A glutamate lies among hydrophobic side chains on the β-strands of the target, a cupin domain from Alphaproteobacteria, at the site where a nanobody binder is modelled. All structures and effects on binding described here come from computation, not measurement.

Target sequence: MRAADRSAIGSAESGLSEELLSPGLTGGFEMIRSVFAPGAESEGLRPARESEHGGVVISGTLILTIGARRFELGTGDSFQFAGQPYAWKNPGEIPTEVIWIVAPPVY

Starting nanobody: QVQLVESGGGLVQAGGSLRLSCAASGRTSRIRMMGWFRQAPGKEREFVAAISLFLGGKYYADSVKGRFTISRDNAKNTVYLQMNSLKPEDTAVYYCAASLRLSNTFRASDFDYWGQGTQVTVSS

Folding the sequences together gives this model.
């Protein structure tokens, strides 16, 4: 799938842009490019699901809370978790870009 | 199949508030977005608000920004639309919609499942 053919999701009010990178909807995992505006954060903890999440910070900083533990991830840092509630925040003054993987893609 | 059932519509005076609910049931695991559209008499169905089920991104039509808030109860597969500072021009049938895609165009054709709608009437 060429980058120019992808749809993008953006929201000025939530400060989150989500772009599905996976070429189809039937795979066992999905790849999503997520861009977090400065100061954007989730509304509390997002629930645990039966999916595994993983990803890498392409640029910027992301605070990721997984269960009771808080992680500050910088450019090049990666994460992986399953079965735990989580929350995210961009604490910085520039956009944070993350390539985020979910398997299976159950939201 | 996915089934969407709206509730919470009604008659309210201008300046008032209403909270709409949309319960999703059936094969909901592949839903990526849920949202609200509305249709006034003689007009086309228009986008109101949507929430991404992935990371919780929220999207609003300009006409409702600052007055309406979309939210989701993940434990109940329910999406809410809190409508504050209501105006007579908000009068419409409000439809819950769900999409199997992550998209930021918010056209009705981007949504795959629809509820039957709930009437909201705002008197002056």
């Amino acid at each position: 799938m060429r980058a120019a053919d992808r749809s993008a999701i953006g929201s000025a009010e939530s400060g989150l842009s989500e772009e599905l990178l996976s070429p189809g909807l039937t795979g066992g995992f999905e790849m999503i490019r997520s861009v977090f505006a400065p100061g954007a954060e989730s509304e509390g903890l997002r629930p645990a699901r039966e999916s595994e999440h993983g990803g890498v910070v392409i640029s910027g900083t992301l605070i990721l809370t997984i269960g009771a533990r808080r992680f500050e991830l910088g450019t090049g840092d990666s994460f992986q978790f399953a079965g735990q509630p989580y929350a995210w925040k961009n604490p910085g003054e520039i956009p944070t870009e993350v390539i985020w993987i979910v398997a299976p893609p159950v939201y | 199949q996915v089934q969407l059932v709206e509730s919470g519509g009604g008659l309210v005076q201008a300046g008032g508030s209403l909270r709409l609910s949309c319960a999703a049931s059936g094969r909901t695991s592949r839903i990526r977005m849920m949202g609200w559209f509305r249709q006034a008499p003689g007009k086309e169905r228009e986008f109101v608000a949507a929430i991404s089920l992935f990371l919780g991104g929220k999207y609003y039509a300009d006409s409702v920004k600052g007055r309406f808030t979309i939210s989701r109860d993940n434990a109940k597969n329910t999406v809410y639309l809190q409508m504050n500072s209501l105006k007579p021009e908000d009068t419409a049938v409000y439809y819950c919609a769900a999409s199997l895609r992550l998209s930021n165009t918010f056209r009705a054709s981007d949504f795959d499942y629809w509820g039957q709608g709930t009437q909201v009437t705002v008197s002056s």

Numbering runs sequentially along each chain, without an antibody scheme. The glutamate is target E18. Beside it, binder F54 and L55 of the CDR2 loop rest against target I32, F36, W100 and V102. CDR1 meets target P105 to Y107, and CDR3 reaches target A8 and I9. Each variant edits the parent sequence, meaning the best binder so far.

What happens when CDR3 receives L102I and S103T?

Result: Computed binding holds steady, and the parent sequence stays. Isoleucine keeps the leucine's contact with target I32 but trades I9 for E18. Binder position 103 goes from a marginal contact to no lasting one.

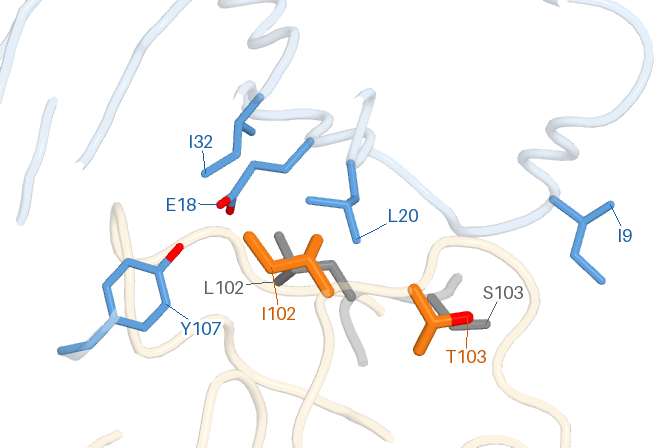
L102I and S103T near target I9, E18 and I32, with old side chains gray, new ones orange and target residues blue. These views use one predicted model apiece and draw its polar contacts as dashes; the description keeps to bonds found in a majority of the models.

How does a variant with F54W, K58Q and L100M fare?

Result: Computed binding goes down, so the edits are dropped. In the parent sequence, F54 fits against target I32, W100, V102 and Y107, K58 forms a salt bridge with target E43, and L100 grazes target L25. The variant cannot be placed reliably, so an oversized ring and a lost charge pair are only possible causes.

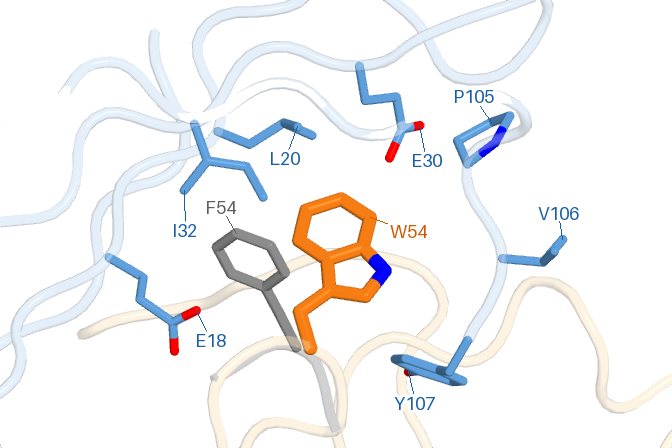
F54W with target E18, I32 and Y107.

What do the aromatic replacements L55F and L102Y do?

Result: They send computed binding down and are discarded. Binder L55 normally meets target L16, F36 and W100, while L102 meets target I9 and I32. Rings may fit these spaces poorly, but the variant's position is too uncertain to tell.

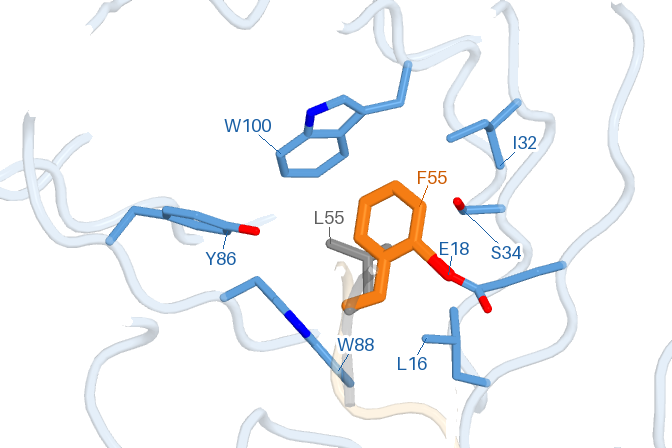
L55F with target L16, W88 and W100.

What is the effect of S103T alone?

Result: Computed binding hardly moves, and serine stays. A faint contact with target A8 and I9 becomes a faint one with E18. With this edit neutral alone, L102I was probably neutral in the earlier pairing too.

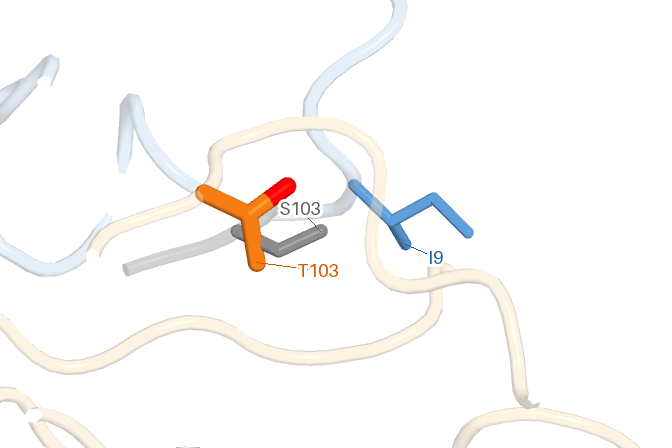
S103T beside target I9.

What follows from S103K with N104T?

Result: Computed binding is about the same, and neither edit is kept. The lysine finds no stable partner. Binder N104 hydrogen-bonds to the backbone of target A8, and threonine bonds to that of S7 instead, perhaps an even exchange.

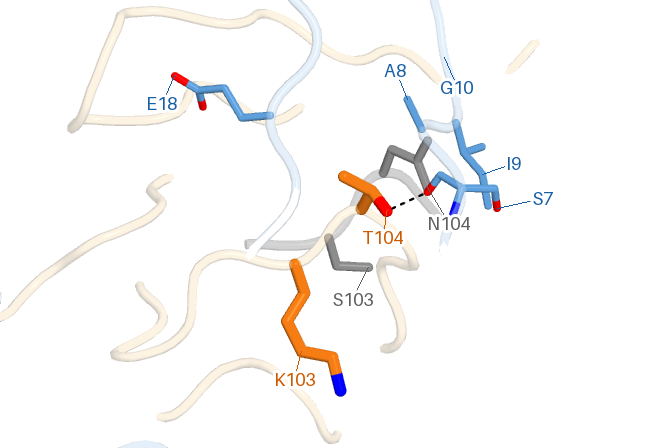
S103K and N104T with target S7, A8 and I9.

How does the binder respond to a charge in CDR3, L100K?

Result: Computed binding stays level, so the parent sequence stands. The leucine only brushes target L25 and may have little to lose, though the variant has no dependable modelled placement.

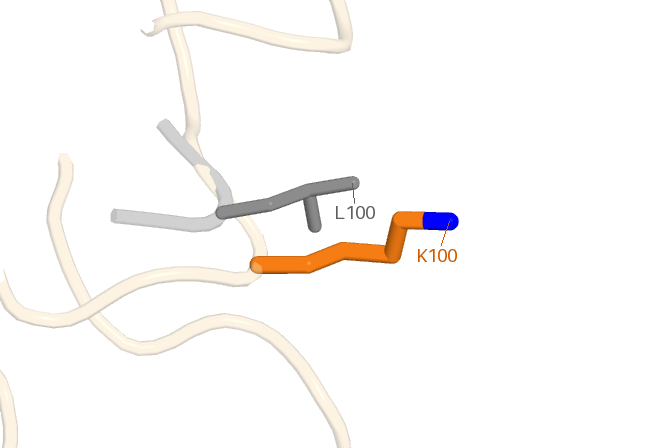
L100K, with no target residue close enough to draw.

What comes of combining I31V, L55W and G56D?

Result: Computed binding goes down, and the variant is set aside. Binder I31 and G56 had only slight contacts, whereas L55 lay against target F36 and W100. Tryptophan may crowd that space, and aspartate may repel target E18, but there is no reliable structure to check either idea.

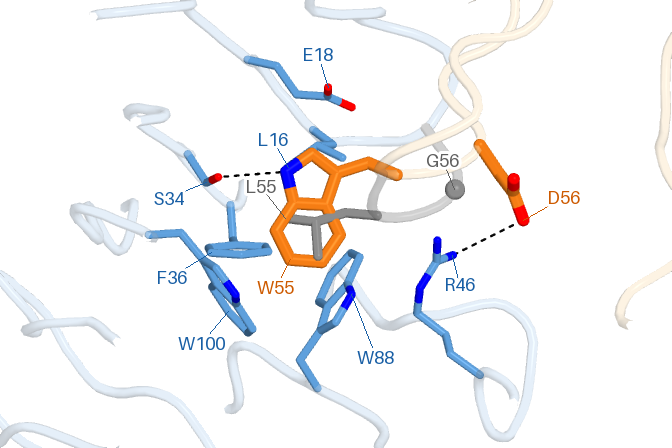
L55W and G56D with target E18, F36, R46 and W100.

What does Y59L do in CDR2?

Result: Computed binding goes up, and Y59L enters the parent sequence. Tyrosine lay across target I9, G10 and S11, while leucine just skims G10. The backbones of binder G56 and G57 gain hydrogen bonds to target E18, suggesting that removing the ring lets the loop settle around the glutamate.

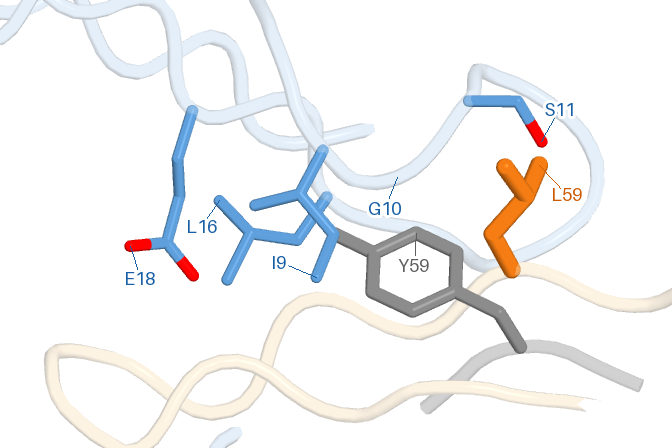
Y59L with target I9, G10, S11 and E18.

How does R32Y in CDR1 compare?

Result: It takes computed binding up and is carried forward. Arginine's salt bridge with target E30 gives way to a tyrosine hydrogen bond with target E18, and contact with target Y107 persists. A ring tipped with a hydroxyl plausibly suits a glutamate in hydrophobic surroundings.

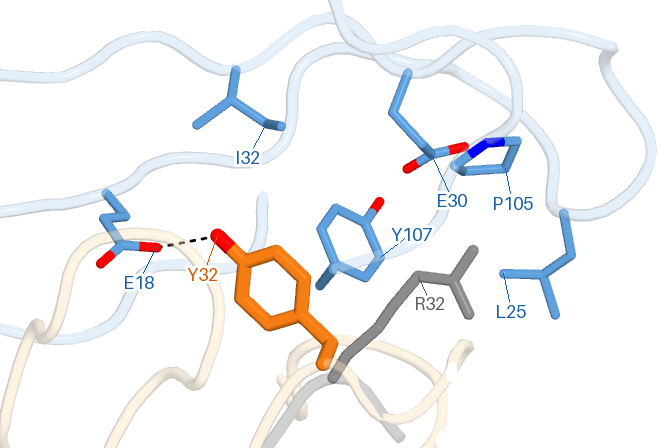
R32Y with target E18, E30 and Y107.

What happens with L55F on its own?

Result: Computed binding goes down, so leucine remains. Phenylalanine still reaches target W100 and adds L16 and S34, but loses contact with F36 and the backbone hydrogen bond to target E18. Shape therefore seems to matter here as well as hydrophobicity.

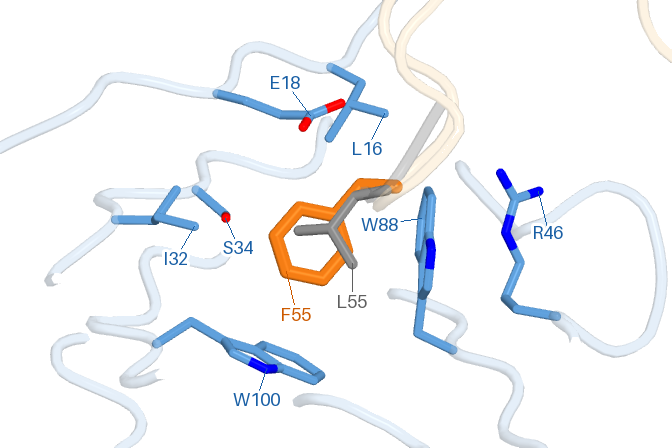
L55F with target L16, E18, S34 and W100.

What difference does L59M make?

Result: Computed binding is essentially unchanged, and leucine is retained. Methionine rests against target I9, which leucine scarcely reaches, while binder N104 shifts its hydrogen bonding from target S7 to A8. The closer packing brings no evident net benefit.

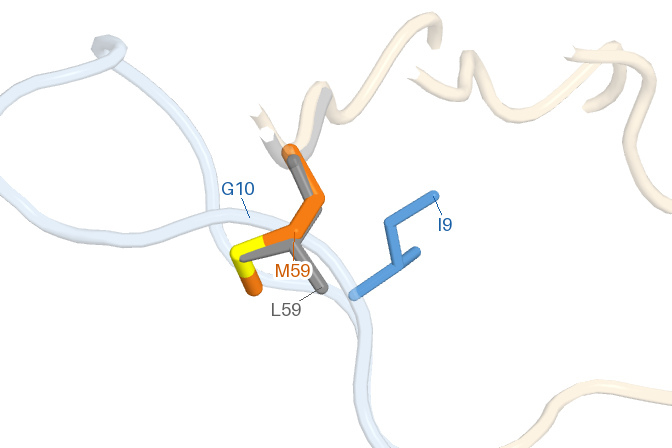
L59M with target I9 and G10.

How do G56T and L102V fare together?

Result: They leave computed binding about where it was and are not adopted. Binder position 56 bonds to target E18 through its backbone, which threonine can also do. Valine preserves the leucine's packing along target S7 to I9, adding L20 but losing a backbone hydrogen bond to S7.

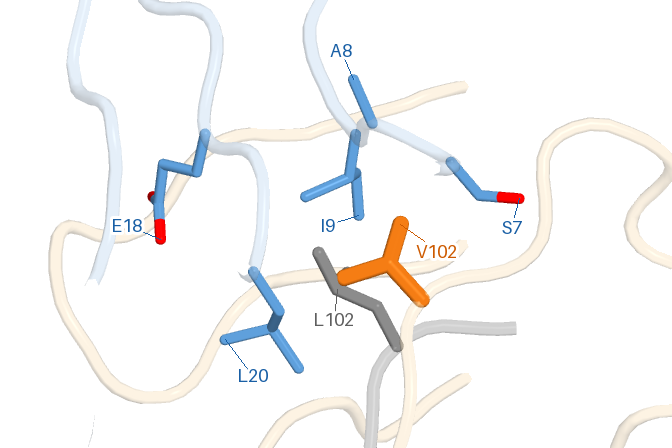
L102V with target S7, A8, I9 and L20.

What does adding a methyl group, G57A, do?

Result: Computed binding goes up, and the parent sequence takes on G57A. Alanine keeps the glycine's backbone hydrogen bond to target E18 and now nestles against I9, L16 and E18. The methyl probably fills a small gap.

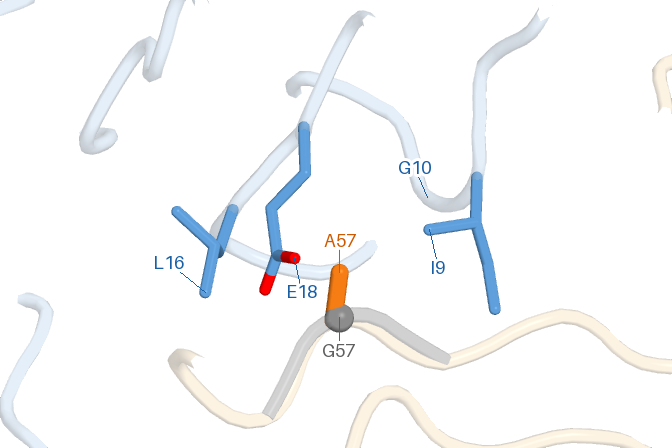
G57A with target I9, L16 and E18.

What is the outcome of R30A, Y32S and L102D?

Result: Computed binding goes down sharply, and the edits are rejected. Binder R30 was peripheral, but Y32 bonded to target E18 and L102 lay against target I9 and L20. Serine may be too short, and aspartate ill suited to a hydrophobic patch near a glutamate. The variant has no trustworthy placement, and no single edit can be blamed.

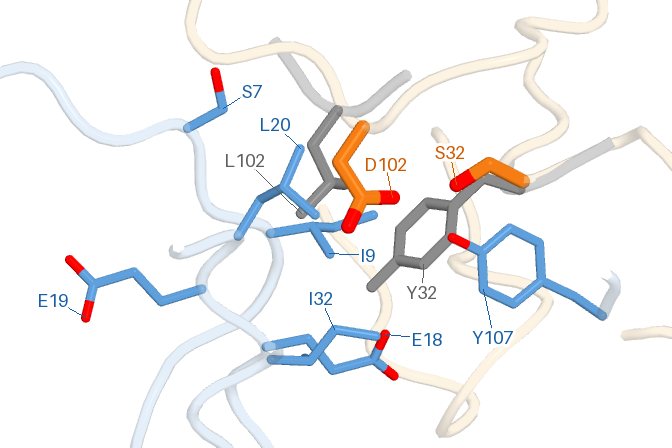
L102D and Y32S, laid onto the earlier design's pose, with target I9, E18, L20 and Y107.

How does S52Y in CDR2 turn out?

Result: Computed binding goes far down, so serine stays. Its small side chain hydrogen-bonds to target E18, whereas tyrosine merely presses against I9 and E18. The binder shifts, and its Y32 also loses the bond to the glutamate. The ring is probably too large for this spot.

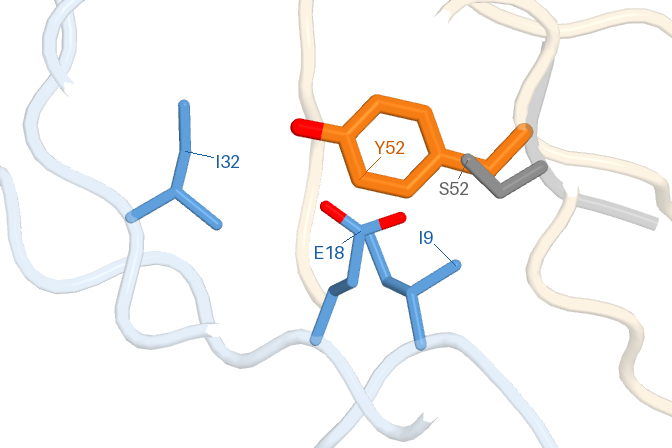
S52Y with target I9, E18 and I32.

What do M33V, L102I and S103P do together?

Result: Computed binding goes up, and all three join the parent sequence. Valine maintains methionine's contact with target I9. Isoleucine gives up a backbone hydrogen bond to target S7 but extends its packing to E18 and E19. Proline, like serine, makes little contact, though it may stiffen CDR3. The credit cannot be divided, and L102I showed no benefit earlier.

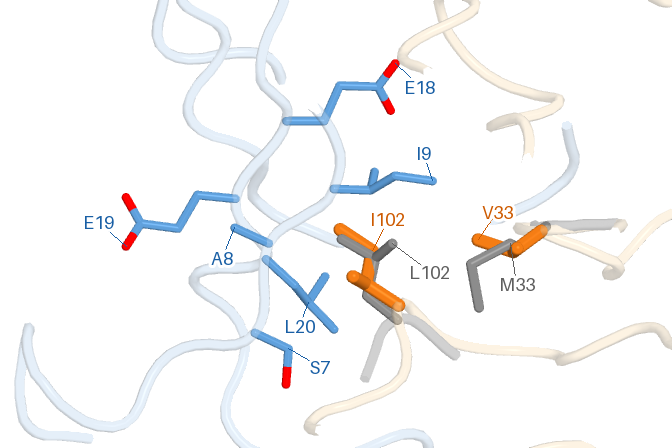
L102I and M33V with target I9, E18, E19 and L20.

Where do S29A, Y32V and L53W lead?

Result: Computed binding goes down steeply, and the parent sequence is kept. Alanine loses the serine's backbone hydrogen bond with target Y107. Valine lacks the tyrosine's bond to target E18 and its contact with I32, while tryptophan preserves the backbone bond to target R46. Losing the tyrosine is a plausible cause, but it is not isolated here.

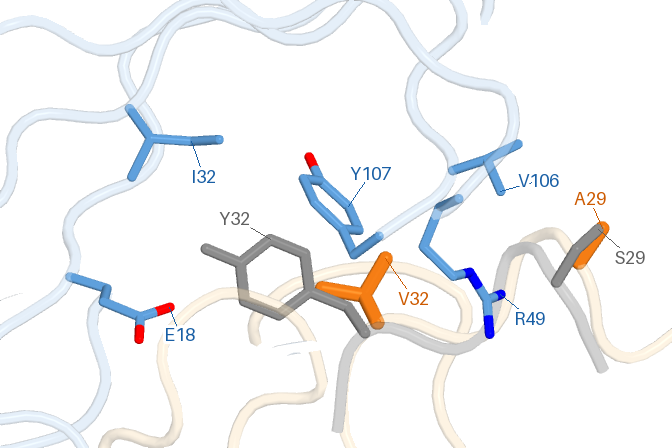
S29A and Y32V with target E18, I32, V106 and Y107.

What happens with G56Y?

Result: Computed binding shows little change, and glycine is retained. The backbone hydrogen bond to target E18 disappears, but tyrosine lies against target R46 and binder R30 gains bonds to the target backbone. These changes may offset each other.

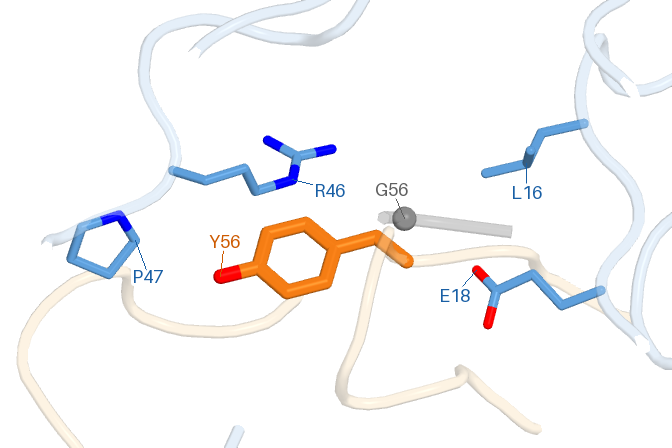
G56Y with target E18, R46 and P47.

How does a variant with L53M and N104T compare?

Result: Computed binding goes up, and both edits are kept. Binder position 53 makes the same backbone hydrogen bond to target R46, and position 104 still bonds to target S7, so their contacts do not explain the gain. Binder R72 is no longer close to target R49, which might ease repulsion.

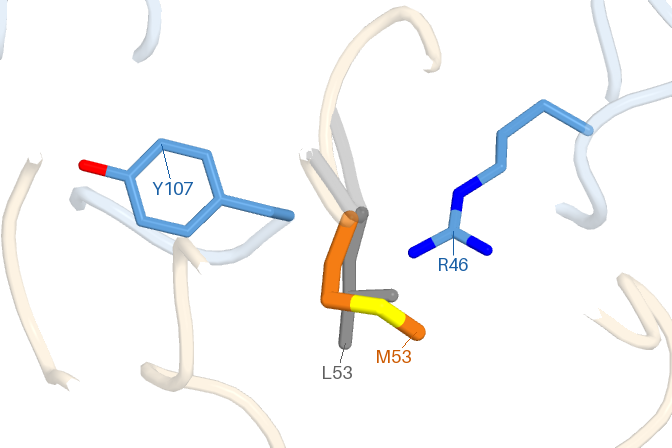
L53M with target R46 and Y107.

This variant is the best overall, with computed binding far above the start. It carries R32Y, M33V, L53M, G57A, Y59L, L102I, S103P and N104T.

Final nanobody: QVQLVESGGGLVQAGGSLRLSCAASGRTSRIYVMGWFRQAPGKEREFVAAISMFLGAKLYADSVKGRFTISRDNAKNTVYLQMNSLKPEDTAVYYCAASLRIPTTFRASDFDYWGQGTQVTVSS

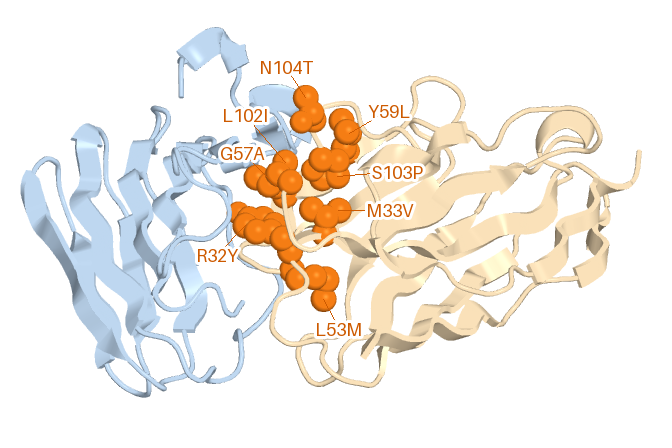
The final complex, with the target pale blue, the binder pale orange and side chains that differ from the start as orange spheres.

The predictions favor a binder that surrounds target E18 with hydrogen bonds, from the side chains of Y32 and S52 and the backbone of positions 55 to 57. Around these they favor closely fitted hydrophobic groups: binder F54 and L55 against the patch around target W100, alanine at 57 beside target I9 and L16, and a branched aliphatic residue at 102 against target I9 and L20. At binder position 59, leucine or methionine is preferred to tyrosine, while positions 56, 100 and 103 appear tolerant.

The clearest things to avoid are tyrosine at binder position 52 and phenylalanine at 55. On the weaker evidence of combined edits, the predictions also disfavor tryptophan at 54 or 55, a short side chain at 32, and aspartate at 56 or 102, close to the target's glutamate.